Researcher: The target is a YokE-like PH domain-containing protein from Thermoprotei: MSIENYLMPGEEIQYKASNVEIGGSTYDLYVTNKRVVLFKARGLIFKRADLLAYRMSDIQNVTYREEGLVFKKGVLGIELAKARVEVKGKPDAIRGAYQVIMQFWGA

The starting nanobody, numbered sequentially along its chain, is: QVQLQESGGGLVQAGGSLRLSCAVSGSISSLDELDWYRQAPGKQRELVASLLRSGSTNYADSVKGRFTITRDNAKNTVYLQMNSLKPEDTAVYYCHAIRAGNSRGDYWFFYWGQGTQVTVSS

Here is the predicted structure of the unmutated complex.
């Protein structure tokens, strides 16, 4: 199932990172000009998709940090009004996501 | 950082030709794929032509034999030559590019132009 079926009018993909994690679940991360979207298809026979989407206008803050000593992970923090979401993955991929989000957040 | 800017759109009679240009800021040789998309009113955006770093090209069936994608690395420009234009080709045409973030395929950057209108009158 392609992410394009879930885009809003005028929404354009700007970045993709594969195999990122939220709470141990694996997603593909997309950053668009309007949202941060976490997406995965489930099942081989009855395809389904898990989609988590955060509008840039709903994000109160975005942070980047690294964790771990030997096997470093990048950690993207997304602050919302009543929640915080941490997206983890390879440092260069997560840093890239952070940089692209900063181009569109607060615009 | 890559920015894309299209030009060359306009009004043309059916059977005519246009060449669209897309100026690439930065190095066009760093891009893994260069594409043209189009979107007619009330329709989904569709891929029209693609050009891979290898030089391989792909075209939508509706434009095969009439449209040609090329690039000029020295000018940092990608082109879409459109021949034998039909009213059905009327759309906004978008330049699009993809850059791999690393050789392992872990992450990708996508770049979109603002679009240029092509109108083919019958």
């Amino acid at each position: 199932m392609s992410i394009e079926n879930y885009l809003m009018p005028g929404e354009e993909i700007q970045y993709k990172a594969s195999n990122v994690e939220i709470g141990g679940s694996t997603y593909d991360l997309y950053v668009t000009n309007k949202r941060v979207v976490l997406f995965k298809a489930r099942g081989l026979i009855f395809k389904r998709a898990d989609l988590l989407a955060y509008r840039m206008s709903d994000i109160q803050n975005v942070t980047y940090r690294e964790e771990g000593l030997v096997f470093k992970k990048g950690v993207l923090g997304i602050e919302l009004a009543k929640a915080r979401v941490e997206v983890k993955g390879k440092p260069d991929a997560i840093r890239g996501a952070y940089q692209v989000i900063m181009q569109f957040w607060g615009a | 950082q890559v920015q894309l800017q299209e030009s060359g759109g306009g009004l043309v009679q059916a059977g005519g030709s246009l060449r669209l240009s897309c100026a690439v800021s930065g190095s066009i040789s760093s891009l893994d794929e260069l594409d043209w998309y189009r979107q007619a009113p009330g329709k989904q955006r569709e891929l029209v032509a693609s050009l891979l770093r290898s030089g391989s090209t792909n075209y939508a069936d509706s434009v095969k034999g009439r449209f040609t994608i090329t690039r000029d690395n020295a000018k940092n420009t990608v082109y879409l030559q459109m021949n034998s234009l039909k009213p059905e080709d009327t759309a906004v045409y978008y330049c699009h590019a993809i850059r791999a973030g690393n050789s392992r395929g872990d992450y990708w950057f996508f770049y979109w132009g603002q679009g240029t209108q092509v109108t083919v009158s019958s």

Modeller: All structures and binding effects here are computed predictions, not measurements.

Researcher: The first round changes the binder's CDR3: Asp106 to Leu, Tyr107 to Met and Phe109 to Trp. Is that worth pursuing?

Modeller: No, it is predicted to bind far worse. Leu106 cannot make Asp's salt bridge with target Lys90. Met107 loses the hydrogen bond to target Asp92 and the contact with Ala17, while Trp109 still meets target Tyr15 but no longer Val100. Any of these losses could contribute.

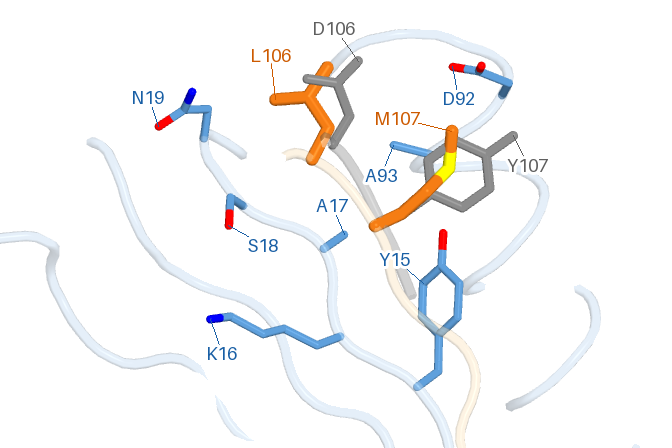
Binder Tyr107 to Met and Asp106 to Leu near target Tyr15, Ser18 and Asp92, with old side chains gray, new ones orange and target residues blue. Dashes in these pictures mark polar contacts in a single prediction; the text goes by what most predictions agree on, which may be fewer bonds.

Researcher: Do Asp106 to Ile and Phe110 to Ser compromise binding?

Modeller: Yes, severely in the prediction, with no reliable bound arrangement. Binder Phe110 normally lies along the target from Ile13 to Lys16. Serine is probably too small to cover that stretch, and Ile106 removes the charge facing target Lys90.

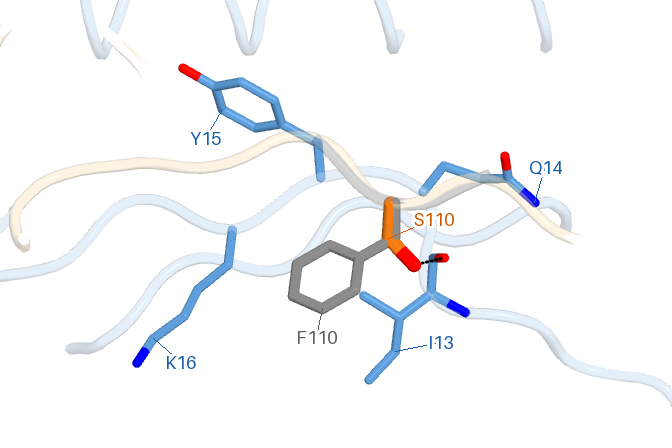
Binder Phe110 to Ser beside target Ile13, Gln14, Tyr15 and Lys16.

Researcher: Would Asp106 to Leu, Phe109 to Tyr and Phe110 to Gly make a better binder?

Modeller: No, a far poorer one is predicted, again without a dependable position on the target. Binder residue 110 hydrogen-bonds to target Gln14 backbone to backbone, as neighbouring β-strands do. Glycine removes the side chain and may loosen that pairing, though its effect cannot be separated from the others.

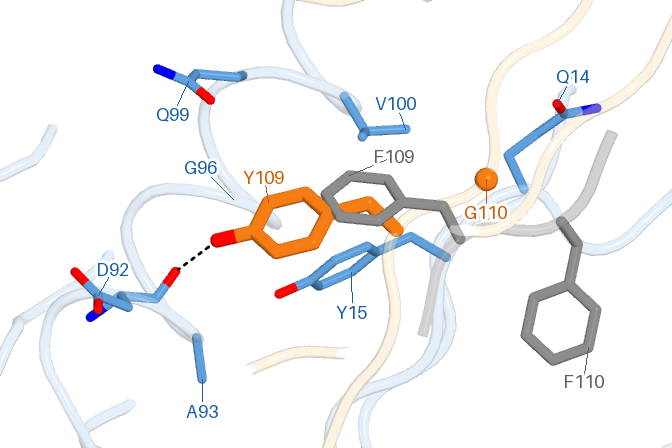
Binder Phe110 to Gly and Phe109 to Tyr near target Gln14, Tyr15 and Val100.

Researcher: Do Tyr107 to Gln and Phe109 to Arg improve binding?

Modeller: No, predicted binding is much worse, and the placement is uncertain. Both original rings rest against target Tyr15, with binder Tyr107 also reaching Ala93 and Phe109 reaching Val100. Flexible polar side chains probably suit this largely hydrophobic patch between strand and helix poorly.

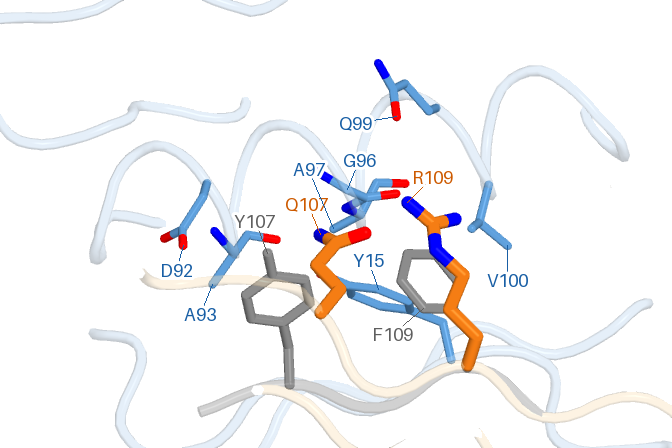
Binder Tyr107 to Gln and Phe109 to Arg, laid onto the earlier design's pose, near target Tyr15, Ala93 and Val100.

Researcher: Do Gly105 to Ala and Asp106 to Gly do anything to binding?

Modeller: Not really, the prediction is about neutral. Binder residue 105 only grazes the target either way. Gly106 gives up the salt bridge and packing with target Lys90 but keeps the backbone hydrogen bond to Ser18. Binder Arg104 gains a backbone-mediated hydrogen bond to Lys90 in place of a clash of like charges, which may compensate. The salt bridge seems dispensable here, and the starting design remains the current lead.

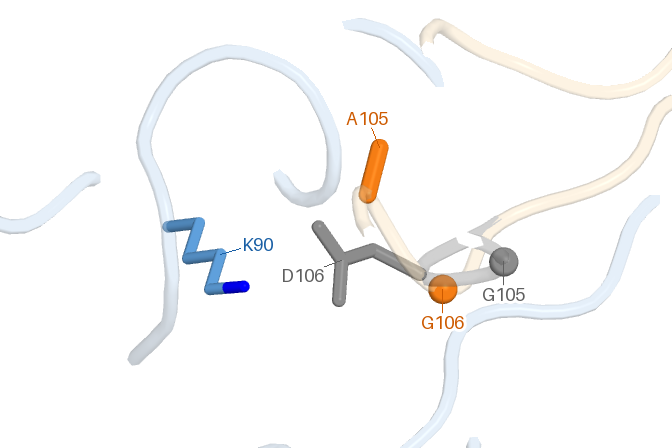
Binder Asp106 to Gly and Gly105 to Ala beside target Lys90.

Researcher: Is a variant with Asp106 to Asn, Tyr107 to Asn and Phe110 to Arg worth pursuing?

Modeller: No, it is expected to bind far worse. Asn106 lets go of target Lys90, although Asn107 hydrogen-bonds to target Tyr15 and Asp92. Arg110 bonds to the backbone of target Ile13 but loses Phe's packing on Ile13, Tyr15 and Lys16. Binder Trp112, in the framework, also loses its hold on target Glu12 and Ile13. The new polar contacts apparently do not repay these losses.

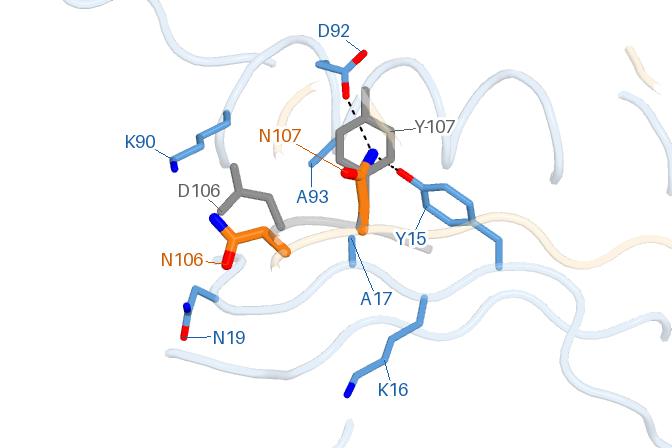
Binder Tyr107 to Asn and Asp106 to Asn near target Tyr15, Lys90 and Asp92.

Researcher: Do Tyr107 to Trp and Phe110 to Tyr compromise binding?

Modeller: Yes, predicted binding falls sharply. Both rings keep their packing partners, but Trp107 lacks the hydrogen bond to target Asp92, and binder Asp106 stops packing against Lys90. Larger rings may fit less comfortably, though these modest changes do not fully explain the drop.

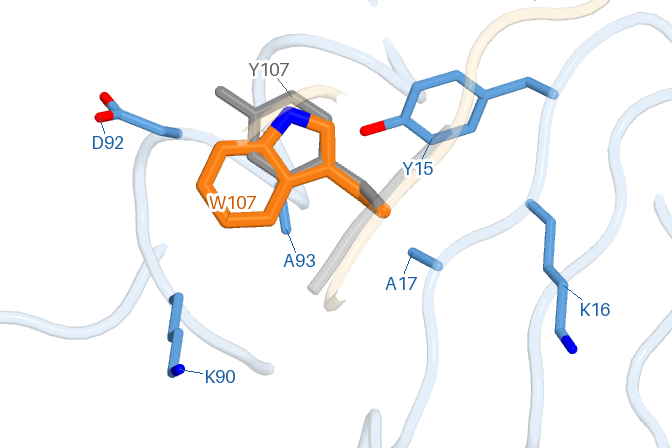
Binder Tyr107 to Trp near target Tyr15, Ala17, Asp92 and Ala93.

Researcher: Would Phe109 to Ser with Phe110 to Gln be the better binder?

Modeller: No, it is predicted to be far poorer, with no convincing bound structure. Removing both rings probably leaves too little to cover target Ile13, Tyr15 and Val100.

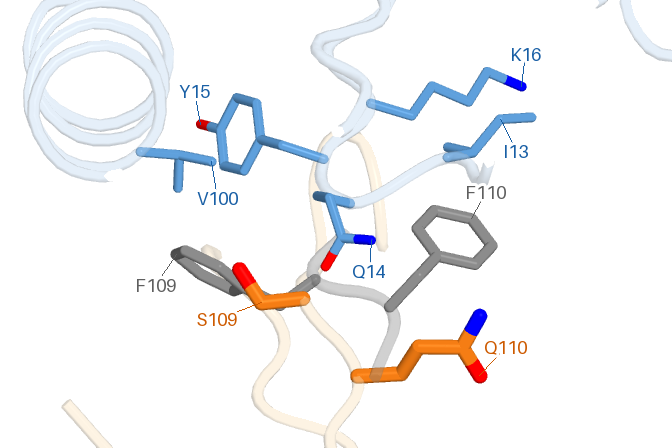
Binder Phe110 to Gln and Phe109 to Ser near target Ile13, Tyr15 and Val100.

Researcher: Do Gly105 to Ser, Asp106 to Glu and Trp108 to Phe improve binding?

Modeller: No, they make predicted binding worse. Glu106 preserves Asp's contacts, including the salt bridge to target Lys90. Ser105 makes no lasting contact, and Phe108 keeps the backbone bond to target Lys16 but no longer packs against it. That lost packing is one possible cause.

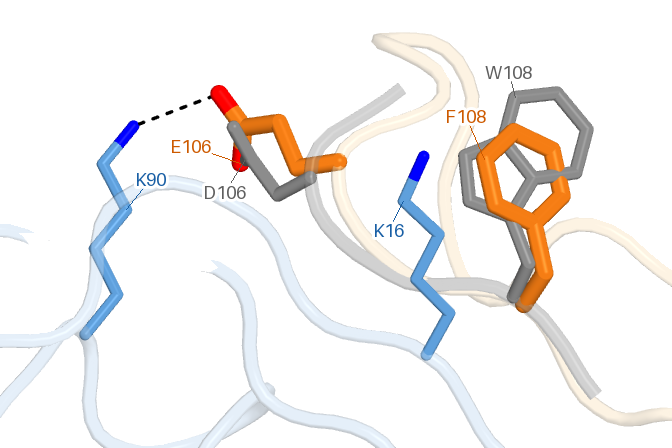
Binder Asp106 to Glu and Trp108 to Phe beside target Lys90 and Lys16.

Researcher: Do Phe109 to Tyr and Phe110 to His have any effect?

Modeller: Yes, they strengthen predicted binding, and the pair enters the current lead. Tyr109 keeps a ring against target Tyr15 and Val100. The smaller, more polar His110 gives up target Tyr15 and Lys16 but retains Ile13 and Gln14, including the backbone bond. Elsewhere, binder Asn102 gains a hydrogen bond and Arg104 a salt bridge to target Asp92, so the benefit may be partly indirect.

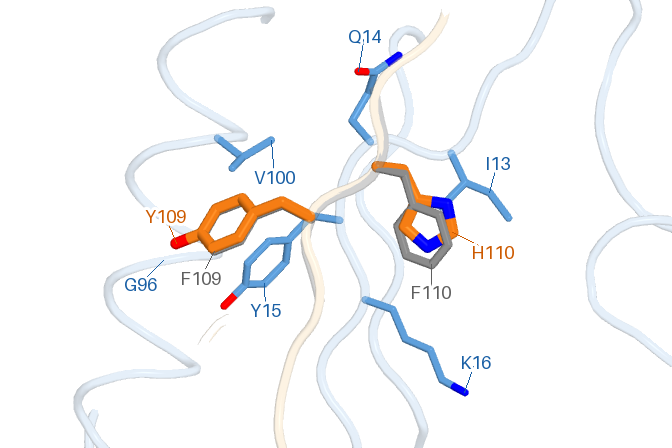
Binder Phe110 to His and Phe109 to Tyr near target Ile13, Gln14, Tyr15 and Val100.

Researcher: Are Ser30 to Ile in CDR1, Ser54 to Asp in CDR2 and Trp108 to Glu worth pursuing?

Modeller: Yes, the variant is predicted to bind better and becomes the current lead. Binder positions 30 and 54 make no steady target contact before or after. Glu108 loses Trp's contact with target Ser18 but keeps the backbone bond and packing with Lys16. A negative charge beside that lysine could help, although no salt bridge is modelled and no mutation is isolated. The gain comes despite binder Asn102 and Arg104 releasing target Asp92.

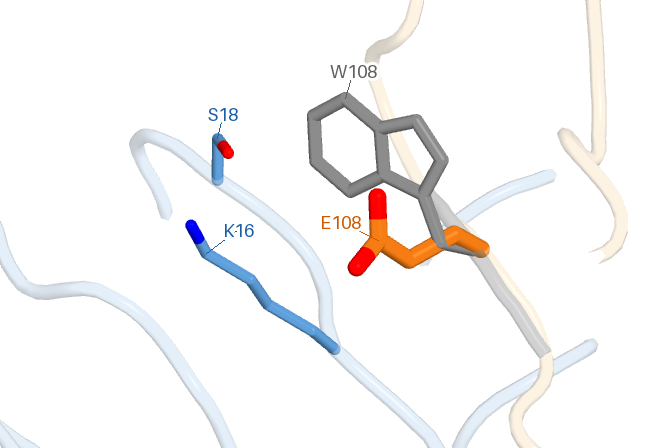
Binder Trp108 to Glu beside target Lys16 and Ser18.

Researcher: Do Gly105 to Phe, Glu108 to Arg and Tyr109 to Val compromise binding relative to the current lead?

Modeller: Yes, heavily in the prediction, which finds no trustworthy complex. Arg108 would put a positive charge beside target Lys16, Val109 removes the ring spanning target Tyr15 and Val100, and Phe105 adds bulk where the loop had a flexible glycine. All are plausible costs.

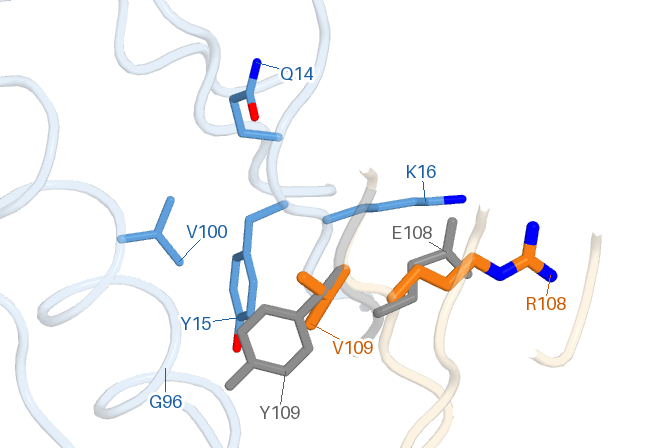
Binder Glu108 to Arg and Tyr109 to Val, laid onto the earlier design's pose, near target Tyr15, Lys16 and Val100.

Researcher: Would Tyr109 to Phe and His110 to Phe give a better binder than the current lead?

Modeller: No, a poorer one is predicted. Phe109 has the same partners as Tyr, and Phe110 regains target Tyr15 and Lys16, but binder Glu108 stops packing on Lys16. Touching more of the target need not help. The Tyr and His pair is favored again, even without the extra bonds to target Asp92.

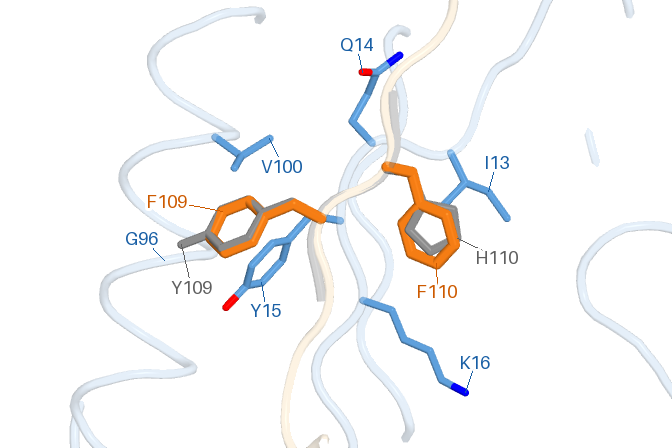
Binder His110 to Phe and Tyr109 to Phe near target Gln14, Tyr15, Lys16 and Val100.

Researcher: Do Leu34 to Phe in CDR1 and Glu108 to Trp improve binding?

Modeller: No, predicted binding is much worse. Trp108 makes the same contacts with target Lys16 as Glu, binder Arg104 recovers its salt bridge to target Asp92, and residue 34 has no steady target contact either way. The contacts do not explain this result. Losing the negative charge could matter, as could Phe34 disturbing the nanobody's own packing.

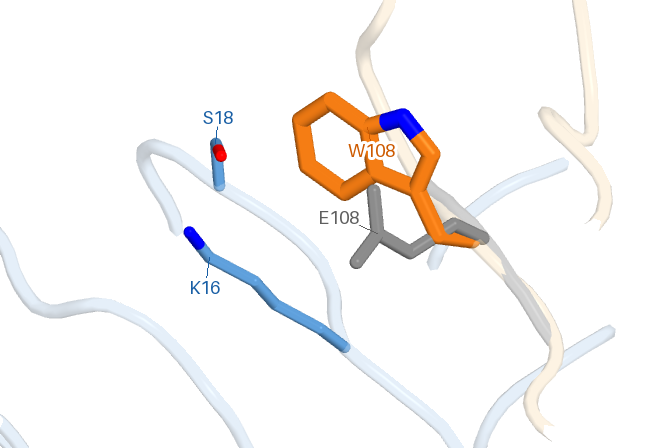
Binder Glu108 to Trp beside target Lys16 and Ser18.

Researcher: Do Glu33 to Arg in CDR1 and Arg104 to Asn in CDR3 change binding at all?

Modeller: Yes, they strengthen it in the prediction, and both join the current lead. Binder Arg104 sits close to the likewise positive target Lys90, whereas neutral Asn104 makes no lasting contact. Relief of repulsion is a reasonable inference, though Arg33 may contribute without any steady contact of its own.

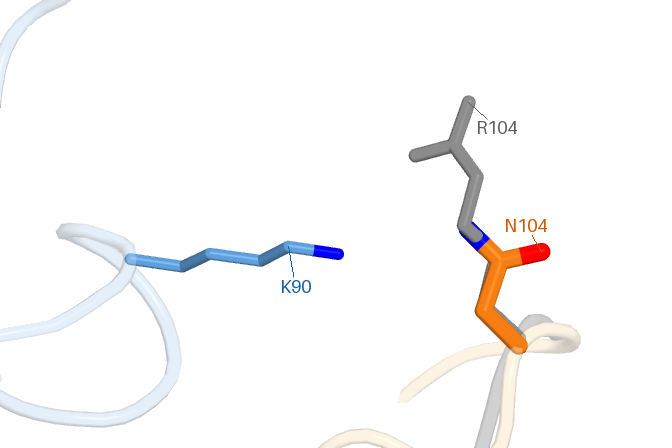
Binder Arg104 to Asn near target Lys90.

Researcher: Is Asp106 to Leu with His110 to Val worth pursuing?

Modeller: No, it is predicted to bind far worse. Both backbone bonds survive, and Val110 still touches target Ile13 and Gln14. However, Leu106 lies against target Lys90 without balancing its charge, and binder Glu108 loses its packing on Lys16. Since Gly106 is tolerated in the fifth round, the missing salt bridge is probably not the whole cause. Leucine's hydrophobic bulk or the loss of the ring at 110 may matter too.

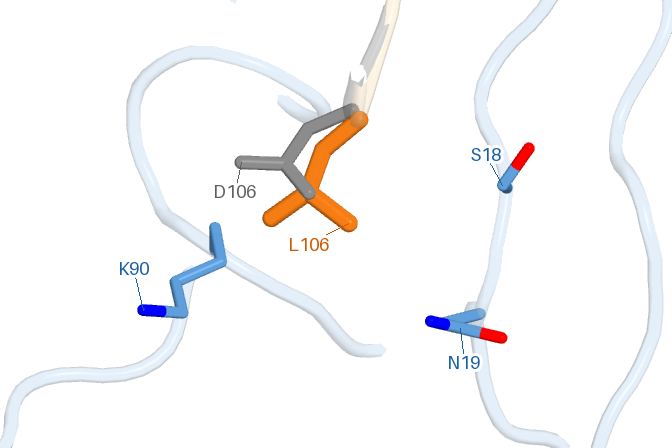
Binder Asp106 to Leu near target Ser18, Asn19 and Lys90.

Researcher: Which design is best overall?

Modeller: The one from round fifteen, with a confidently modelled interface and far better predicted binding than the start. It carries Ser30 to Ile, Glu33 to Arg, Ser54 to Asp, Arg104 to Asn, Trp108 to Glu, Phe109 to Tyr and Phe110 to His.

Its sequence is: QVQLQESGGGLVQAGGSLRLSCAVSGSISILDRLDWYRQAPGKQRELVASLLRDGSTNYADSVKGRFTITRDNAKNTVYLQMNSLKPEDTAVYYCHAIRAGNSNGDYEYHYWGQGTQVTVSS

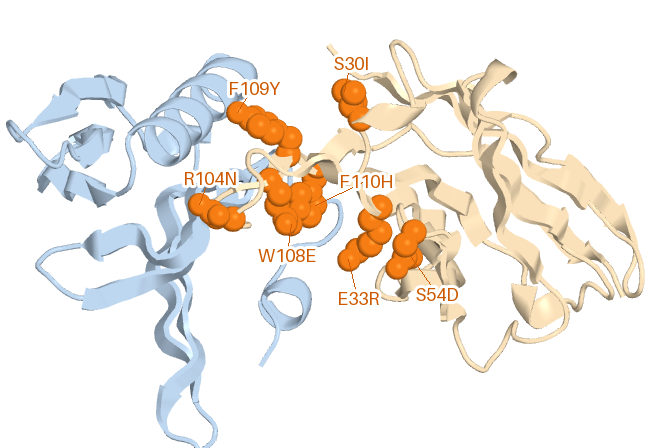
The whole final complex, with the target pale blue, the binder pale orange and side chains that differ from the start as orange spheres.

Researcher: What does this target want from a binder?

Modeller: The predictions favor a CDR3 that runs along the target's strand, with binder residues 106, 108 and 110 bonding backbone to backbone with Ser18, Lys16 and Gln14. In the framework, Arg45 forms a salt bridge with target Glu12, and Trp112 holds Glu12 and Ile13.

They favor tyrosines at binder positions 107 and 109, flanking target Tyr15 and reaching Ala93 and Val100 in the helix. Tyr107 keeps its packing in the final design without its hydrogen bond to target Asp92. A compact histidine ring suits position 110. Near target Lys16 and Lys90, acidic or small neutral side chains fare best: Glu108, Asp106 and Asn104.

The predictions argue against positive charge beside those lysines, Leu or Ile at 106, Trp at 107 or 109, and removing the rings at 107, 109 or 110. Because every round combines mutations, these preferences are inferred from combinations.